Biochemist: The target is a sigma-70 family RNA polymerase sigma factor from the Terrabacteria group.

Target sequence: MRALGRPAGDDDRPLIERVRKGDQDAARTLYERYFDRIYNYVYARLGRAEDAEDLAIDTMTRSLTRLDQFQDQGVAFSSWVYKIAHNATIDHYRRHGKVTLVSLEQATLPQSADPSELAVEQLSNEDLRIALRALTDEQQQVLILRFFQDLTAAQVAGIMGKSVGAVQALQHRALGSLERALQGRAVN

Starting minibinder: MPPFDVENMTEEEFEEVVEESKQIIKSLLRSGRKRNRRLALLYFLYLAEFIFEFLKVKKEKKKR

A model of the two together, with the target as the first chain:
């Protein structure tokens, strides 16, 4: 029986070596292993499906064009790919956040006109995503990686360039901030 | 996909092809249709092959 599907793991080095040699089956496996994960990471950060698709393709492509830079760092490939995705997300947010903020400031927001219609205290996945985006960049990153991507604290430490203890402390603080943000959305 | 002469391609031409290919892949994904998502993957594999051929040629030129 051939093993046709490997679960994503911490060490992709045998796959990457095949990719470096132009192995098309390896390239397909790499895409299938990472595209949806990167998409979900970016979607959790930006909240727009089209942007998440665009940045996931940018991330996958950049990981290939810079593949030679990876081989000498002693870091898990997943950590390196997530760092590329994070940097792309930050660049996108800075470029489009100013435009979005200006548009929001110019628009009249009628949300406060009828608070009685908001008495239902039900949270949606969209409410969670909005609350998450109110946190700092590091707080968003740690929560998404730990709980949306189901990575261990050690894996997240590698991605973020922090100690495991620092990740755990950041995670604790981030959960507190998220809880407060969700309470504000549920009341409003 | 048109064949590319990677042996004589500049880095600027390479970057243009990569960017154009990314835009095609992104457009296919935006359609939301299952067949276009499959086509986007196939296009990505073509792009990956193109990238590896260019980097291989560039590495060989550096040895000279």
């Amino acid at each position: 029986m051939r093993a046709l599907g490997r679960p994503a793991g911490d060490d992709d080095r045998p796959l990457i070596e095949r990719v470096r040699k132009g192995d098309q089956d390896a390239a397909r496996t790499l895409y299938e292993r990472y595209f949806d994960r990167i998409y979900n990471y970016v979607y959790a950060r930006l909240g727009r499906a089209e942007d998440a698709e665009d940045l996931a393709i940018d991330t996958m492509t950049r990981s290939l064009t810079r593949l030679d830079q990876f081989q000498d760092q002693g870091v898990a490939f997943s950590s390196w790919v997530y760092k590329i995705a994070h940097n792309a997300t930050i660049d996108h947010y800075r470029r489009h956040g100013k435009v979005t903020l200006v548009s929001l400031e110019q628009a009249t927001l009628p949300q406060s006109a009828d608070p009685s219609e908001l008495a239902v205290e039900q949270l949606s996945n969209e409410d969670l995503r909005i609350a998450l985006r109110a946190l700092t960049d590091e707080q968003q990153q740690v929560l998404i990686l730990r709980f949306f991507q189901d990575l261990t604290a050690a894996q997240v430490a590698g991605i973020m360039g922090k100690s495991v203890g620092a990740v755990q402390a950041l995670q604790h603080r981030a959960l507190g901030s998220l809880e407060r943000a969700l309470q504000g959305r549920a009341v409003n | 996909m048109p064949p590319f002469d990677v042996e004589n391609m500049t880095e600027e031409e390479f970057e243009e092809v990569v960017e154009e290919s990314k835009q095609i892949i992104k457009s296919l994904l935006r359609s939301g249709r299952k067949r276009n998502r499959r086509l986007a993957l196939l296009y990505f594999l073509y792009l990956a092959e193109f990238i590896f051929e260019f980097l291989k040629v560039k590495k060989e030129k550096k040895k000279r």

Structural biologist: All structures here are predicted, and every change in binding is computed from them rather than measured.

Biochemist: What happens to the binder with K22Y/F44L/L47Y?

Structural biologist: The modelled interface deteriorates sharply, and the mutant cannot be placed reliably. In the starting design, our template, K22 in helix 1 forms a salt bridge with target D58 and lies against I57 and T61. In helix 2, F44 rests among target Y31, M60 and L64, while L47 grazes T61. Losing a charge pair and shrinking an aromatic contact could both hurt, but the replacements cannot be judged separately.

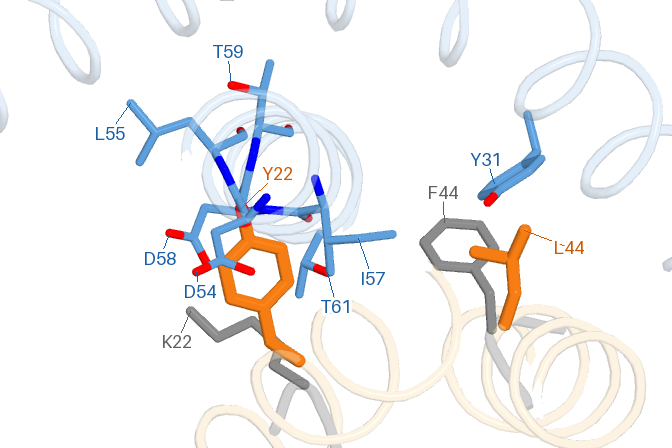
K22Y and F44L laid onto the template's pose near target Y31, I57, D58 and T61, with old side chains gray, new ones orange and target residues blue. Throughout, dashed lines are the polar contacts of just the one model drawn; the description keeps to bonds found in a majority of the models.

Biochemist: And R30E/I51L/F52L?

Structural biologist: It underperforms badly in silico, with no dependable pose. Binder R30 pairs with target D54, so glutamate would put like charges together. On helix 2, I51 contacts target L64 and T65, and F52 contacts G22. Repulsion is plausible, though either leucine could also contribute.

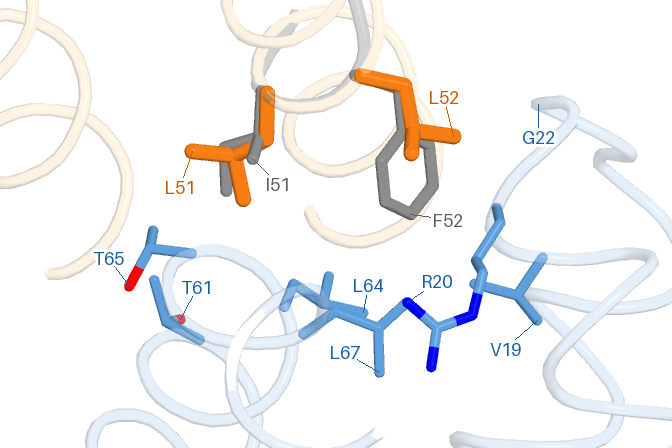
F52L and I51L overlaid on the template's pose, with target G22, L64 and T65.

Biochemist: What does L55K do?

Structural biologist: The modelled interface improves, and this mutant becomes the template. The leucine, late in helix 2, only brushes target L64 and T65. Lysine lies against T65 and hydrogen-bonds to its backbone. A long side chain with a polar tip seems to suit this edge of the site.

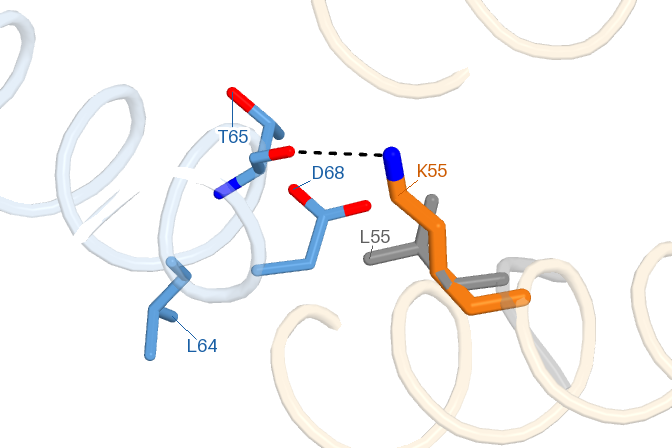
L55K with target L64, T65 and D68.

Biochemist: How does L29Y fare?

Structural biologist: It underperforms the template in silico. Binder L29, in helix 1, touches target F35 and I57. Tyrosine keeps both and reaches E53, and contacts appear elsewhere, including a salt bridge from binder K55 to target D68. Those gains don't explain the decline; perhaps the ring is too bulky here.

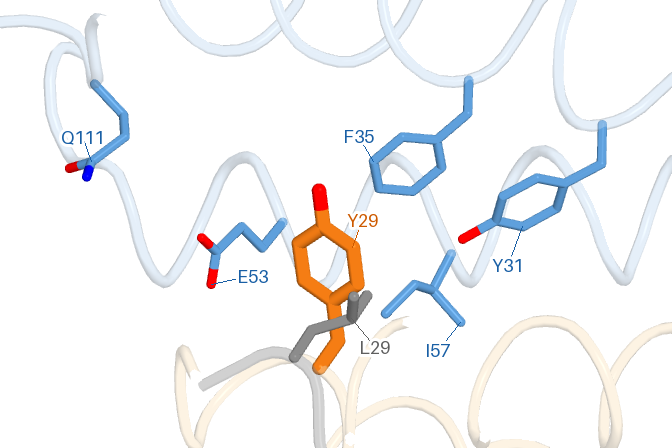
L29Y with target F35, E53 and I57.

Biochemist: What about I51M?

Structural biologist: The modelled interface deteriorates severely, leaving no trustworthy pose. Methionine is also hydrophobic, but it is longer, unbranched and more flexible. I infer that isoleucine's compact shape matters where it meets target L64 and T65.

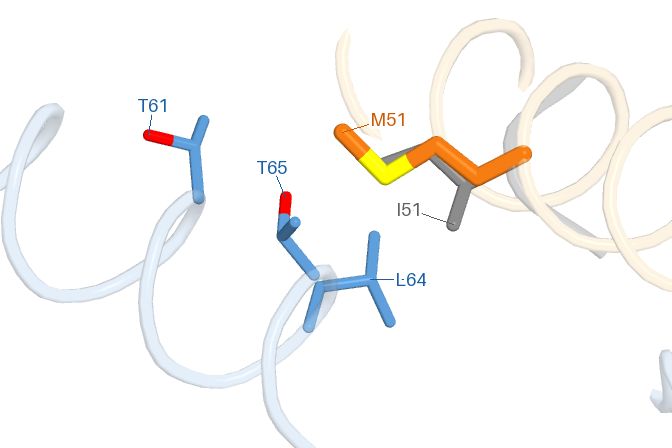
I51M with target T61, L64 and T65.

Biochemist: And S21T?

Structural biologist: This mutant outperforms the template in silico and replaces it. Neither serine nor threonine at this helix 1 position contacts the target consistently. Elsewhere, binder L47 gains target T61, A48 gains L64, and K55 forms a salt bridge with D68. The added methyl may subtly shift how the helices sit, an indirect effect at most.

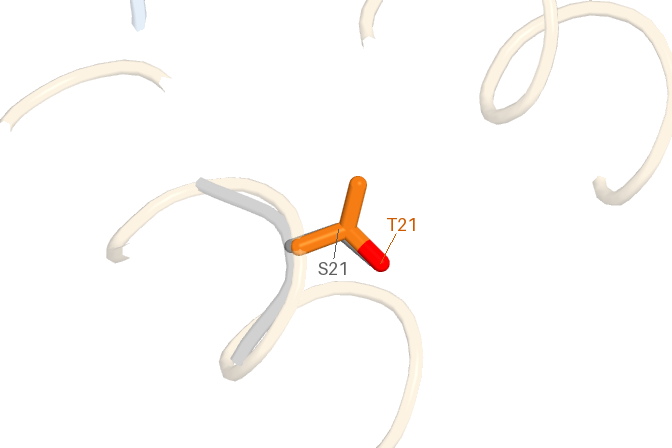
S21T, with no target residue close enough to draw.

Biochemist: What comes of reversing a charge with E49K?

Structural biologist: The modelled interface holds about level, so the template stays. Glutamate here in helix 2 skims target Q24, and lysine makes fuller contact. Glutamine is uncharged, which may be why either charge is tolerated.

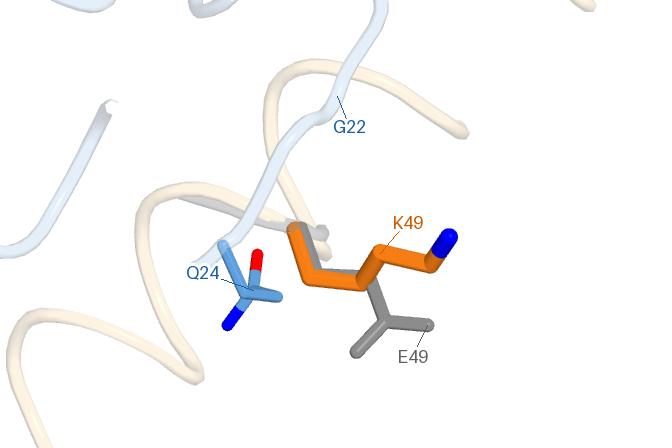
E49K with target G22 and Q24.

Biochemist: How about V18A/R30L/F44L?

Structural biologist: It underperforms by a wide margin in silico, and its placement is uncertain. Binder V18, in helix 1, has only glancing contact with target T61 and T65. Leucine cannot keep R30's salt bridge to target D54, and is smaller than the F44 ring beside Y31, M60 and L64. F44L appears in an earlier poor mutant too, which is suggestive without isolating it.

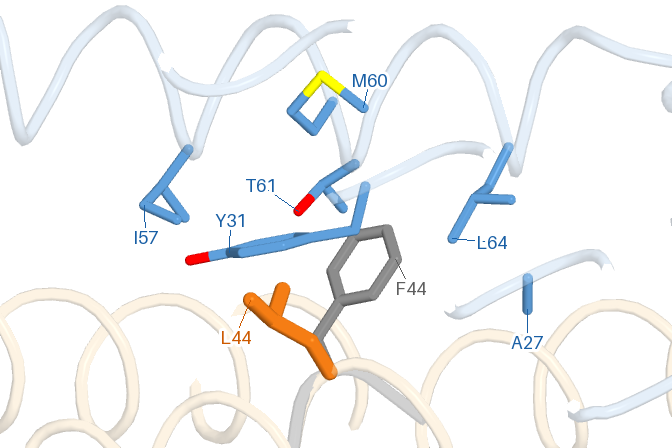
F44L overlaid on the template's pose, with target Y31, M60 and L64.

Biochemist: What does I51M do now that the template carries T21?

Structural biologist: Again the modelled interface deteriorates drastically, with no reliable pose. The same result in both backgrounds strengthens the inference that the patch at target L64 and T65 needs isoleucine's shape as well as its hydrophobicity.

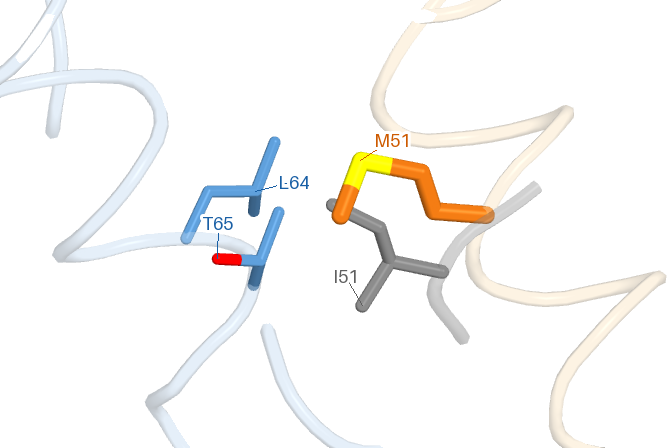
I51M beside target L64 and T65.

Biochemist: And F52Y?

Structural biologist: It roughly matches the template in silico and isn't kept. Both rings lie along target R20, K21 and G22, so the hydroxyl finds no new partner. A salt bridge appears between binder R37 and target E53, without evident benefit.

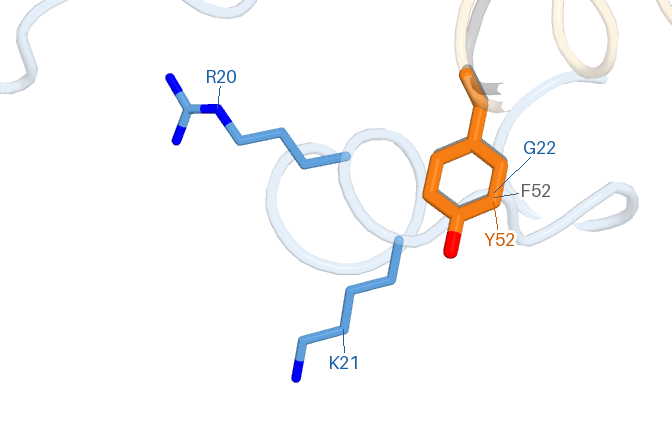
F52Y with target R20, K21 and G22.

Biochemist: What happens with L45G?

Structural biologist: The modelled interface improves, giving a new template. Binder L45 sits against target A27 and R28, whereas glycine hardly reaches them or Q24. Its helix 2 neighbours gain, though: L41 meets target E32, L42 meets R28, and F44 meets A27. Glycine usually destabilizes a helix, but removing the side chain may let this one settle closer.

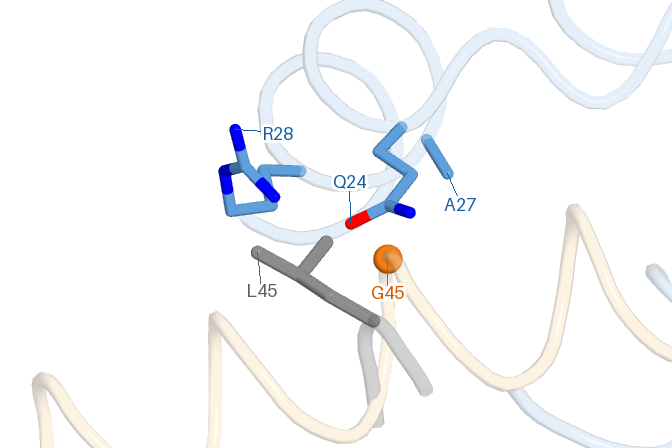
L45G with target Q24, A27 and R28.

Biochemist: How does L41V compare?

Structural biologist: The modelled interface is essentially as good as before, and the template stands. The shorter valine keeps target R28 and Y31 but loses E32. Binder F52 trades target K21 for V19, L64 and L67, while F44 loses T61 and L47 loses L64. These shifts may cancel out.

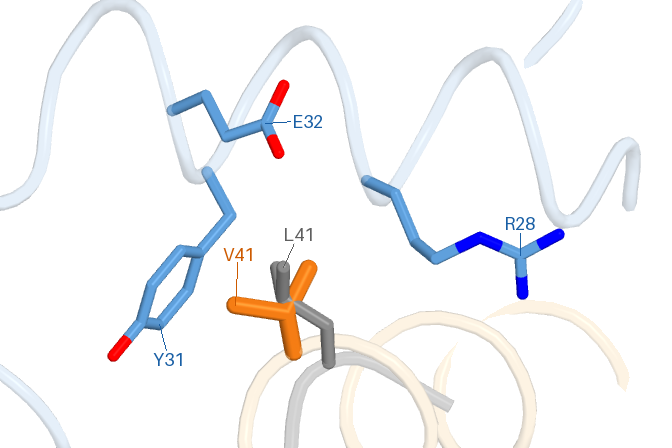
L41V with target R28, Y31 and E32.

Biochemist: What about R30I/L47V/F52N?

Structural biologist: This mutant underperforms heavily in silico, with no credible pose. In the template, R30 forms salt bridges with target E50 and D54, L47 touches T61 and L64, and F52 lies along R20 to G22. The replacements remove a charge, shorten a hydrophobic side chain and swap a ring for a small amide. Every mutant lacking R30 so far fares badly, but each carries other changes.

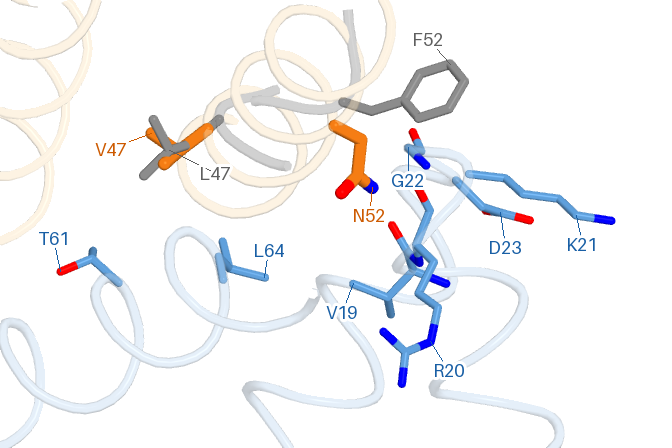
F52N and L47V overlaid on the template's pose, with target R20, K21, G22, T61 and L64.

Biochemist: And G45R?

Structural biologist: The modelled interface deteriorates, so glycine stays. Where glycine makes scant contact, arginine lies against target Q24 and R28, hydrogen-bonds to the Q24 backbone and forms a salt bridge with D25. However, binder L42 loses target R28. As with leucine, the bulk may hold the helix away, outweighing attractive local chemistry.

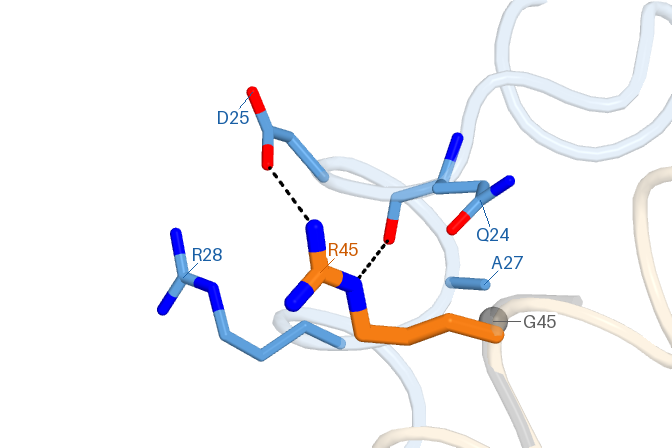
G45R with target Q24, D25, A27 and R28.

Biochemist: What is the result of L29V/E49K/F52M?

Structural biologist: It outperforms the template in silico, and all three replacements carry forward. V29 keeps target E53 and I57 but gives up F35. K49 loses glutamate's hydrogen bond to target Q24, yet still touches it and adds G22. M52 keeps target R20 and G22, drops K21, and reaches the hydrophobic V19, L64 and L67. Meanwhile, binder F44 loses target T61, and L47 loses T61 and L64. Flexible methionine may fit that hydrophobic cluster well, but no replacement can take sole credit; E49K alone made little difference on an earlier template.

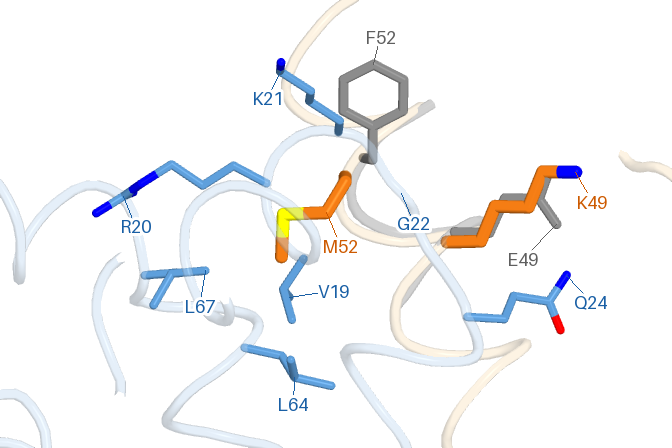
F52M and E49K with target V19, R20, G22, Q24, L64 and L67.

Biochemist: How does L41V behave in this background?

Structural biologist: It performs on a par with the template in silico, so leucine remains. This time valine keeps target R28, Y31 and E32. Either branched hydrophobic side chain seems adequate here.

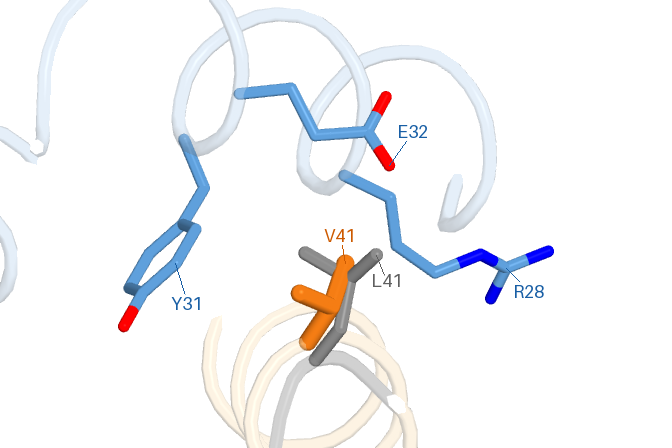
L41V beside target R28, Y31 and E32.

Biochemist: And R33S?

Structural biologist: The modelled interface shows no real change, and the replacement isn't adopted. Position 33 is in the loop between the binder's helices, where neither residue makes lasting contact with the target, so the charge appears dispensable.

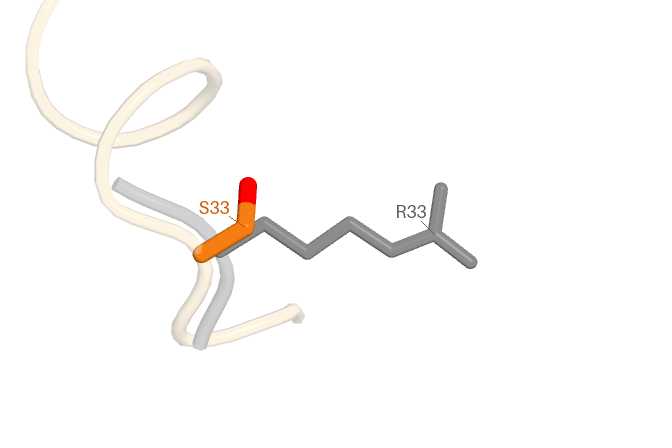
R33S, with no target residue near enough to show.

Biochemist: What does Y46G do?

Structural biologist: In silico it comes out about even, leaving the template unchanged. The tyrosine, in helix 2, only grazes target Q24, and with glycine the backbone hydrogen-bonds to that residue. The ring apparently contributes little, and the new bond brings no clear gain.

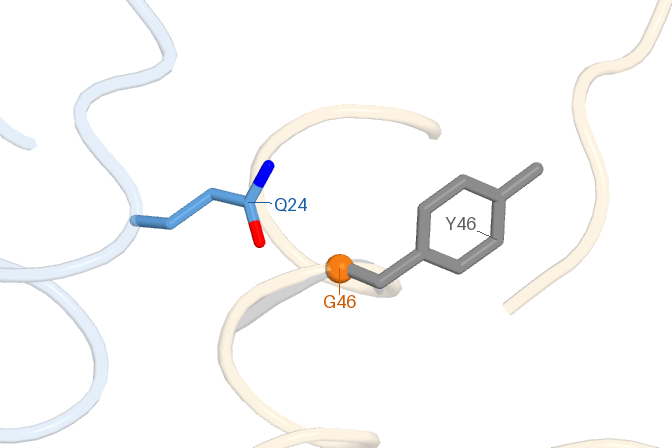
Y46G with target Q24.

Biochemist: Which design is best overall?

Structural biologist: The one carrying S21T/L29V/L45G/E49K/F52M/L55K. It far outperforms the starting design in silico, and its interface is predicted with confidence.

Final sequence: MPPFDVENMTEEEFEEVVEETKQIIKSLVRSGRKRNRRLALLYFGYLAKFIMEFKKVKKEKKKR

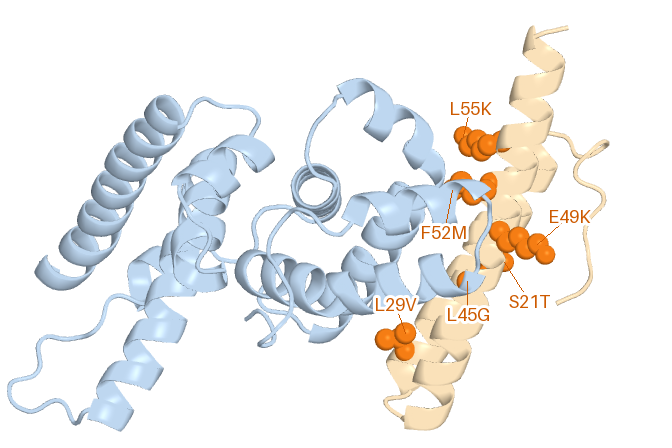
The whole final complex, with the target pale blue, the binder pale orange and side chains that differ from the start as orange spheres.

Biochemist: What does this target want from a binder?

Structural biologist: The predictions favor positive charges on helix 1 facing the target's acidic residues: K22 and K26 with D58, and R30 with D54. Beside them, binder I25 and V29 cover target I57 with modest aliphatic side chains.

On helix 2, they favor a hydrophobic face: leucine or valine at 41 against target R28 and Y31, F44 against A27, Y31, M60 and L64, A48 against L64, and I51 against L64 and T65. The best design also has methionine at 52, reaching target V19, L64 and L67. Glycine is preferred at 45, apparently making room for its neighbours, and lysine at 55, bonding to the target's T65 backbone. Threonine at 21 helps without steady contact.

They argue against methionine at 51, tyrosine at 29 and bulky side chains at 45, even one that adds a salt bridge. Replacing R30 or F44 also looks risky, although that evidence comes only from combined replacements.